Target, a LOG family protein from the TACK group: MPGFSLWVVSVLHIGVAAHSSGSDAERAWRFVSALPGGVRVLLGGYWGVMRDVAEAARRRGLTVVFFLPVDPPAEVPDDELFVRVDTGLDLRGRSVALVRSSDALAVLGGEVGTVVEAFLAYSYGKPVAVLRGTGLSSDALERAFPRGFDGRGSAPVVYVDTPEELAARVVELAASRRGRR

Starting binder, a nanobody (VHH): EVQLLESGGGLVQPGGSLRLSCAASGRIDDNYVMGWFRQAPGKGREFVATILWSYDFAYYGDSVKGRFTISRDNSKNTAYLQMNSLRAEDTAVYYCAAKDVLDGSPGDPGAYAYWGQGTQVTVSS

In silico complex, binder last:
């Protein structure tokens, strides 16, 4: 290829922190349907709202990578789009693997585990986009940290009002971190 | 500092096509988003389309989806807006704009620090 190098080769990995119980198929679909084609979705399991995200991604033809803990034991359906990673770690160690493998983290709403993943992403220099108005503990992030998680500025933290805006912002931030060094 | 210069506006019949260009001068890097907005007389600026400078990921306003395509040519430091199936309601001044990815949402004109002068598009018989 004369005078041309392949400077944009990496598929974007979008980590998603979602509620580990209940269901919200509409929110999951609105978020996933607004992602560009060809991205990979990274999840901590196939339960709660994470399952809704996985099913929305499968419907869109997007690959899902599951970072599974040893406890609780986890099952993932047998599907060509579903890639399981048996991390060998507890829930918290699994969350580190998920976050470090992500180019950015979308916080779709959740409780303390979701909040922990947001802080981990920030700490590892991964941009974080947070959905408002979920009615879950992750809504407290903006109230406590309106201008970023601390004074170090390790990564951008942004707050958005809709699942569609969440998708746009997380991808925008993920792509910028893939600089053409 | 970034300067943006639009071109390609003009008069076109309904159903016709037009291609707008936005040449950027100055430093544009992987941390920027380029967008197009439009403003009809007596109205605020409406989001049209946005593209990541480093990727072909594009977003469109609902009123233009399926008719307009945004693209870029990094070798020419230029963004393009291909406008097809034009309607009278597309009549407006079209502005090219650029924002840092860290600023607000790509659909919010307040997030954009750099603006071109605008180019008129008029759709009438």
């Amino acid at each position: 290829m004369p005078g041309f190098s392949l400077w944009v080769v990496s598929v974007l990995h979008i980590g998603v922190a979602a509620h580990s119980s209940g269901s919200d198929a509409e929110r999951a679909w609105r978020f996933v349907s607004a992602l560009p084609g060809g991205v990979r979705v990274l999840l901590g399991g196939y339960w709660g709202v994470m399952r809704d995200v996985a099913e929305a991604a499968r419907r869109r033809g997007l690959t899902v990578v599951f970072f599974l803990p040893v406890d609780p034991p986890a099952e993932v359906p047998d599907d060509e789009l579903f890639v399981r990673v048996d991390t060998g770690l507890d829930l918290r160690g699994r969350s580190v693997a998920l976050v470090r493998s992500s180019d950015a983290l979308a916080v779709l709403g959740g409780e303390v585990g979701t909040v922990v993943e947001a802080f981990l992403a920030y700490s590892y220099g991964k941009p974080v986009a947070v959905l408002r108005g979920t009615g879950l503990s992750s809504d407290a992030l903006e109230r406590a940290f309106p201008r970023g998680f601390d004074g170090r500025g390790s990564a951008p933290v942004v707050y958005v009002d809709t699942p569609e805006e969440l998708a746009a912002r997380v991808v925008e931030l993920a792509a910028s971190r893939r600089g053409r060094r | 500092e970034v300067q943006l210069l639009e071109s390609g506006g003009g008069l076109v019949q309904p159903g016709g096509s037009l291609r707008l260009s936005c040449a950027a001068s100055g430093r544009i890097d992987d941390n920027y988003v380029m967008g197009w907005f439009r403003q009809a007389p007596g109205k605020g600026r409406e989001f049209v389309a946005t593209i990541l400078w480093s990727y072909d990921f594009a977003y469109y306003g609902d009123s233009v989806k399926g008719r307009f395509t945004i693209s870029r040519d990094n070798s020419k430091n230029t963004a393009y807006l291909q406008m097809n199936s034009l309607r009278a309601e597309d009549t407006a001044v079209y502005y090219c704009a650029a924002k840092d990815v860290l600023d607000g949402s790509p659909g919010d004109p307040g997030a954009y620090a750099y603006w071109g002068q605008g180019t008129q598009v008029t759709v009438s018989s």

The site centres on the target helix bearing E165, A168, R169, V171, E172 and S176, with L12, P36 and P156 in nearby loops. The binder meets it mainly through CDR2 and CDR3. Numbering is sequential along each chain rather than by an antibody scheme, and all substitutions are in the binder. Nothing here is measured: structures and binding effects alike are computed.

## Round 1

Y55I+F57Y alters CDR2, where Y55 rests against target L12 and F57 against target P36 and V171. The predicted verdict on binding: greatly improved. This becomes the running best.

I55 only grazes the target. Y57 keeps the ring's contacts, adds target A168 and hydrogen-bonds to the backbone of target A34. Its hydroxyl plausibly anchors the ring, though either substitution could contribute.

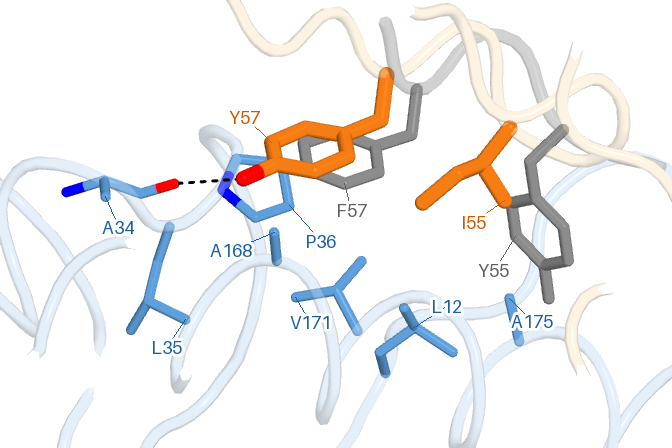
Y55I+F57Y near target L12, A34, P36 and V171, with old side chains gray, new ones orange and target residues blue. These views use one predicted model apiece and draw its polar contacts as dashes; the text goes by what most predictions agree on, which may be fewer bonds.

## Round 2

L52W+D103S replaces CDR2 L52, which lies against target V171 and E172, and CDR3 D103, which shares a backbone hydrogen bond with target R169. The variant probably binds much worse.

It cannot be placed reliably on the target. Tryptophan may be too bulky against the helix, but the two effects are inseparable.

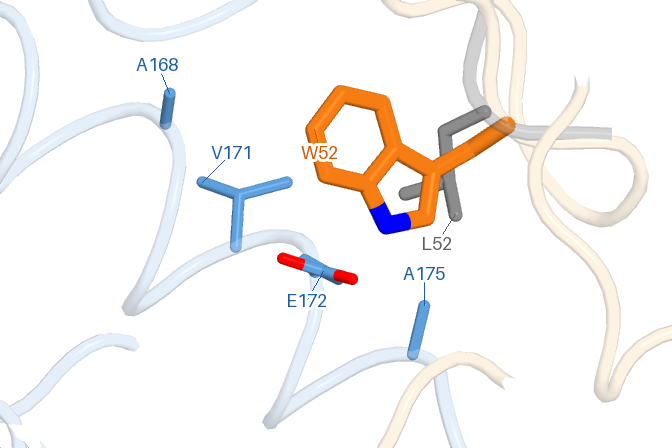
L52W beside target V171 and E172.

## Round 3

V101S changes a CDR3 valine that touches target E172 and S176 and has a backbone hydrogen bond with target R169. V101S probably impairs binding severely.

The modelled pose becomes uncertain. Serine could keep a backbone bond, so lost nonpolar surface is the likelier cause.

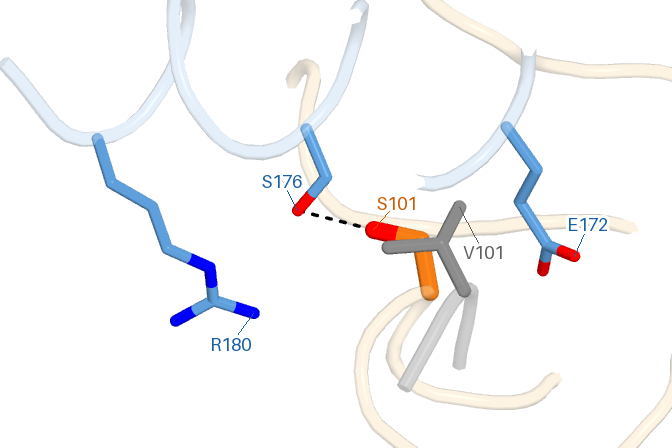
V101S beside target E172, S176 and R180.

## Round 4

Consider Y57V, which removes the tyrosine bonded to target A34 and lying over P36, A168 and V171. Relative to the running best, predicted affinity is sharply lowered.

V57 retains only target P36, apparently lacking both the reach and the hydroxyl. New contacts elsewhere, including a salt bridge from binder D100 to target R178, do not compensate.

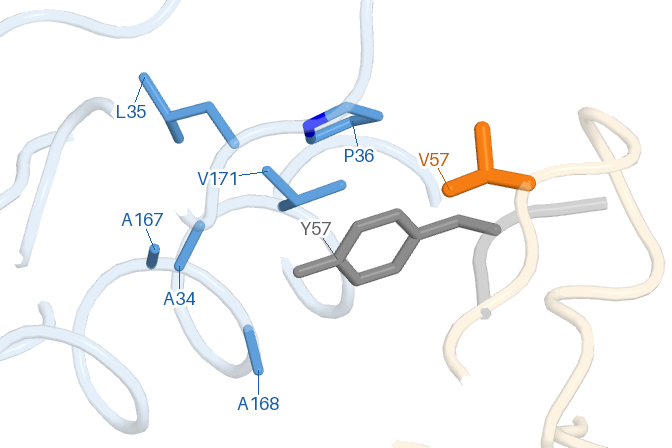
Y57V among target A34, P36, A168 and V171.

## Round 5

N31T+D103Y replaces CDR1 N31, hydrogen-bonded to target S176, and D103, with its backbone link to target R169. Swapped into the running best, the pair greatly weakens modelled binding.

T31 makes no lasting contact, and Y103 only brushes R169, which gains a backbone bond with binder G104. Threonine may be too short to reach S176, although Y103 could also be responsible.

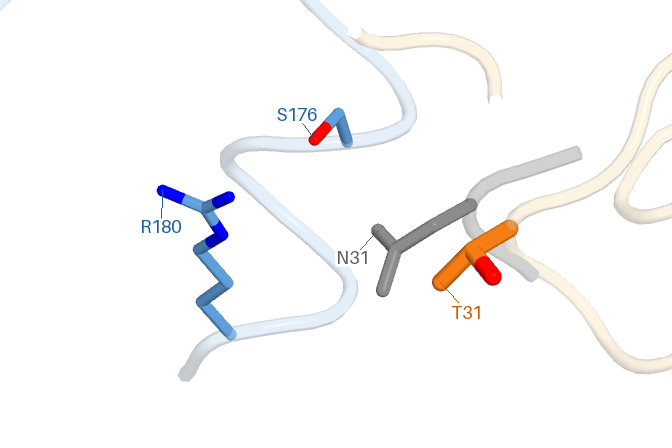
N31T near target S176 and R180.

## Round 6

S105M removes a CDR3 hydroxyl that hydrogen-bonds to target E165. The computed verdict on binding: much worsened.

No dependable binding geometry emerges. Methionine probably suits this charged patch poorly, being long and unable to donate a side-chain hydrogen bond.

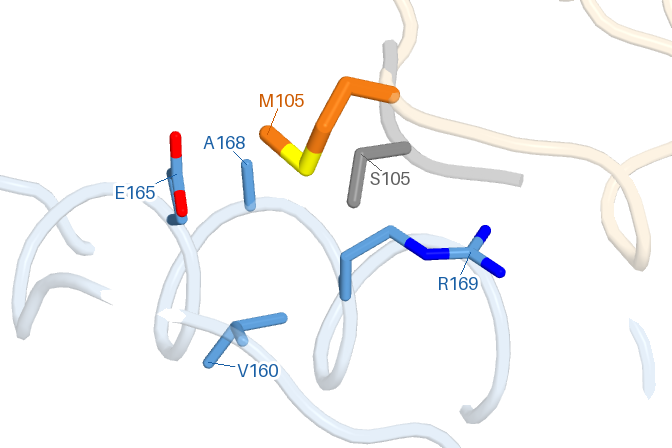
S105M near target E165 and R169.

## Round 7

N31D+P106F alters N31, the partner of target S176, and CDR3 P106, which sits against target R169 and E172. This variant probably binds far more weakly.

Its placement is unresolved. Aspartate loses the amide donor, while phenylalanine adds bulk and removes proline's backbone constraint; either might matter.

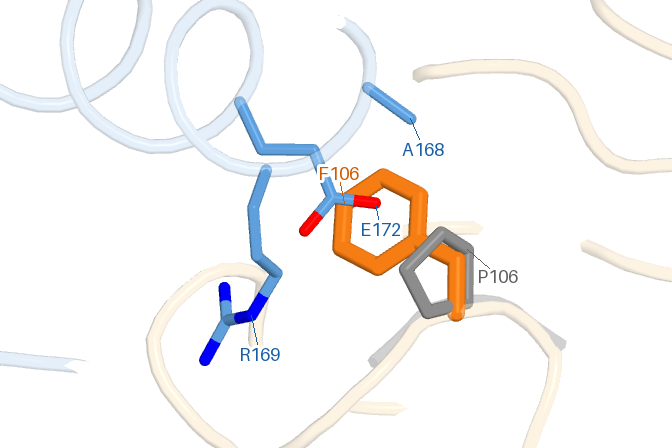
P106F, with the variant overlaid on the earlier pose, near target R169 and E172.

## Round 8

N31W alone replaces the amide bonded to target S176. It probably causes a large loss of binding.

The complex is no longer modelled with confidence. A large indole seems a poor replacement for a compact polar contact.

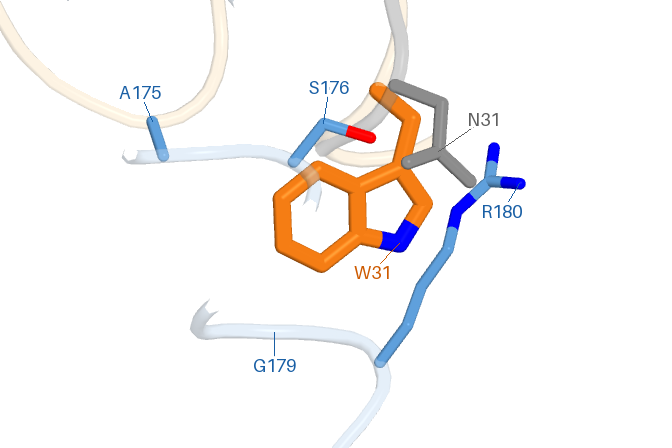
N31W near target S176, G179 and R180.

## Round 9

Consider N31Q+Y57I+Y59N. Besides N31 at target S176 and Y57 at the target A34–P36 patch, it changes CDR2 Y59, which covers target E164 and A168. Expected affinity falls far below that of the running best.

The binder finds no settled position. Losing both aromatic rings is a plausible cause, consistent with Y57V, but individual effects are unknown.

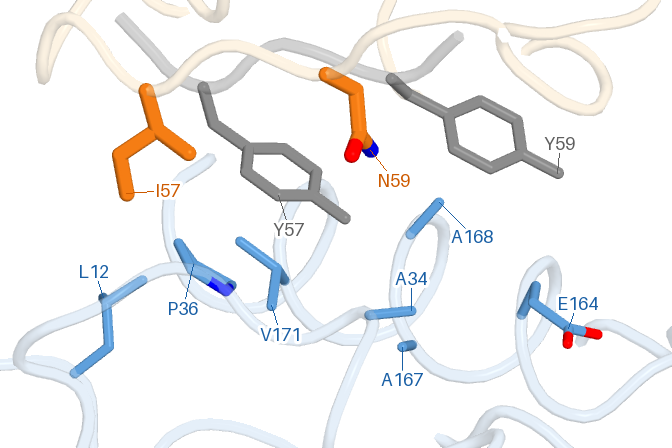
Y57I+Y59N near target A34, P36, E164 and A168.

## Round 10

K99R+V101I+S105N reworks CDR3. Binder K99 forms a salt bridge with target E172, close to the like-charged R169; V101 contacts target R169, E172 and S176; and S105 bonds to target E165. Swapped in together, they boost predicted binding, giving a new running best.

R99 keeps lysine's charge contacts, and I101 additionally reaches target L173. N105 trades E165 for hydrogen bonds to target R169 and the backbone of strand residue Y159. Nearby, R169's backbone partner shifts from binder D103 to G104, and binder D100 pairs with target R178. An amide bridging strand and helix may explain the gain, but no substitution is isolated.

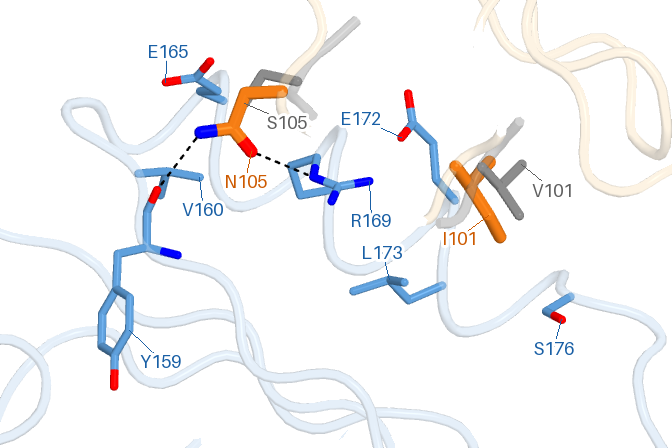
V101I+S105N near target Y159, E165, R169, E172 and L173.

## Round 11

I101V restores valine where isoleucine touches target E172, L173 and S176 and has a backbone bond with R169. The predicted verdict on binding: improved. This is now the running best.

V101 keeps R169 and E172 but loses the other contacts, so contacts do not explain the gain. Valine may simply fit with less strain. The previous advance evidently comes from K99R, S105N or both.

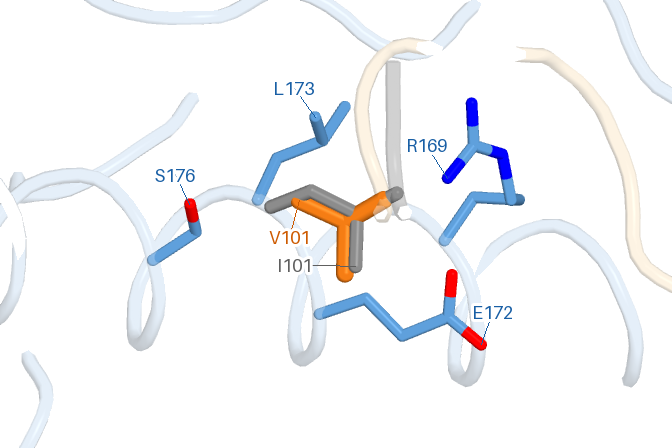
I101V beside target R169, E172, L173 and S176.

## Round 12

T50Y+S54N enlarges two CDR2 residues that only skim target E172 and A175, respectively. The variant probably binds much less well.

No trustworthy pose is obtained. Such faint contacts explain little, though added bulk may disturb CDR2.

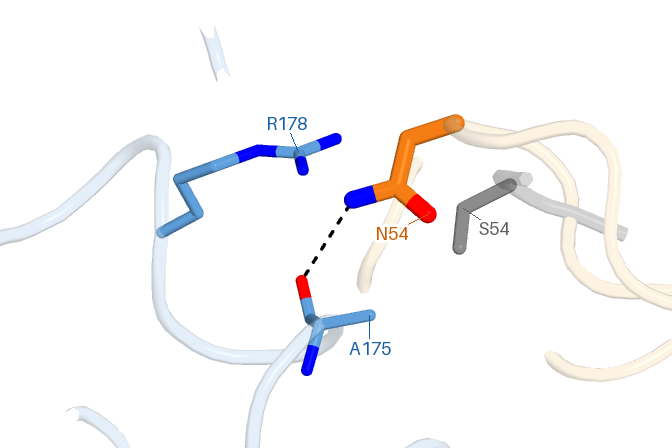
S54N near target A175 and R178.

## Round 13

N31L+G104L replaces N31, now hydrogen-bonded to target S176 and R180, and G104, whose backbone bonds to target R169. The pair probably impairs binding heavily.

The binder's position becomes unclear. L31 cannot make side-chain hydrogen bonds, and L104 may crowd the target or restrict a turn that needs glycine.

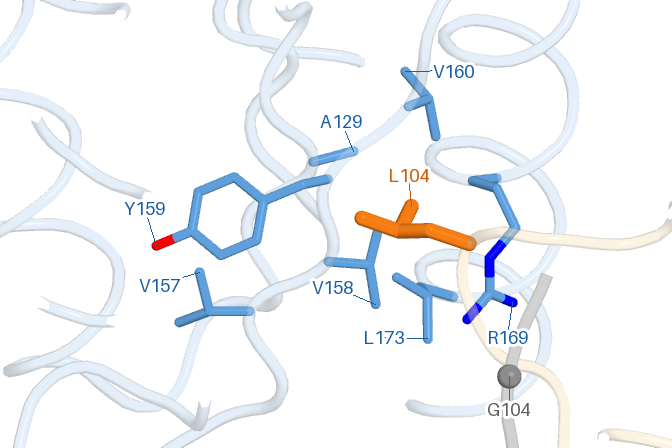
G104L, with the variant superimposed on the earlier pose, near target V158, Y159 and R169.

## Round 14

Consider N31D+Y59K, altering the partner of target S176 and R180 and the ring lying over target E164, E165 and A168. Computed affinity is greatly lowered relative to the running best.

No reliable complex results, although both new charges look complementary to their neighbours. The lost amide or ring may matter more than charge pairing.

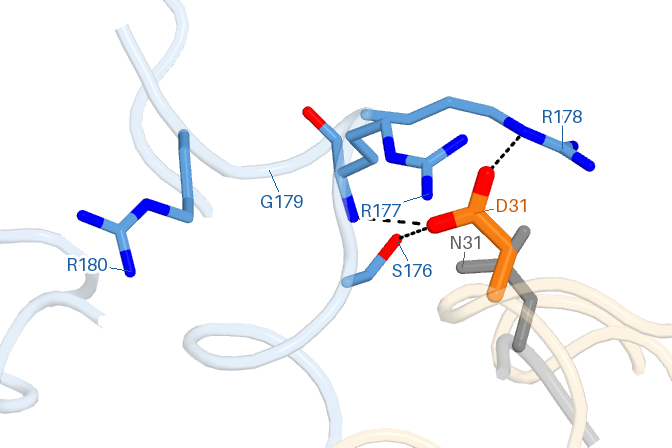
N31D near target S176, R178 and R180.

## Round 15

N105A removes the amide linking target Y159 and R169. Swapped into the running best, it strongly impairs predicted binding.

A105 makes only a glancing contact with target E165, and binder Y59 loses touch with that residue. As with methionine, the missing hydrogen bonds probably account for the drop.

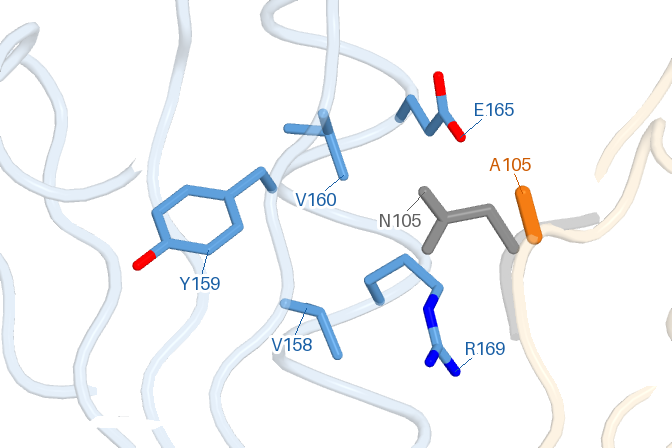
N105A near target Y159, E165 and R169.

## Final design

The best design overall, from round 11, carries Y55I+F57Y+K99R+S105N. It has a confidently modelled interface and is predicted to bind far better than the starting binder.

Final sequence: EVQLLESGGGLVQPGGSLRLSCAASGRIDDNYVMGWFRQAPGKGREFVATILWSIDYAYYGDSVKGRFTISRDNSKNTAYLQMNSLRAEDTAVYYCAARDVLDGNPGDPGAYAYWGQGTQVTVSS

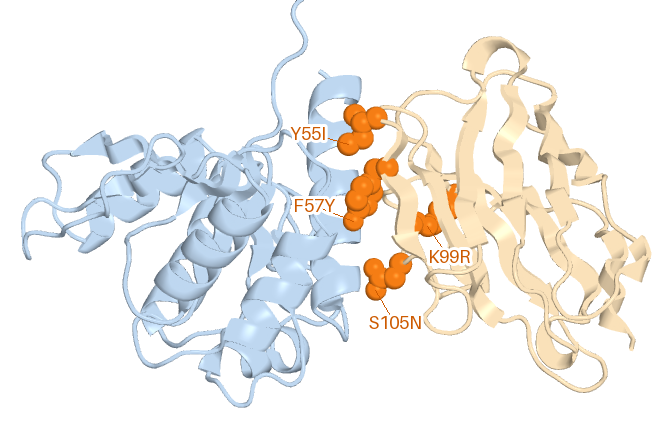
The final complex, with the target pale blue, the binder pale orange and side chains differing from the start as orange spheres.

Against this target, the predictions favor tyrosine at binder position 57, covering target P36, A168 and V171 while bonding to the A34 backbone. In CDR3 they favor valine at 101 against target E172, over serine or isoleucine, and a compact polar residue at 105, with asparagine linking target Y159 and R169. Binder N31 appears worth keeping for target S176 and R180, although only tryptophan is tried there alone.

Less directly supported are a positive charge at binder position 99 for target E172, and binder L52, Y59, G104 and P106 along the helix. The predictions disfavor removing the ring at 57, placing methionine or alanine at 105, and, more tentatively, adding bulk at 31, 50, 52, 104 or 106.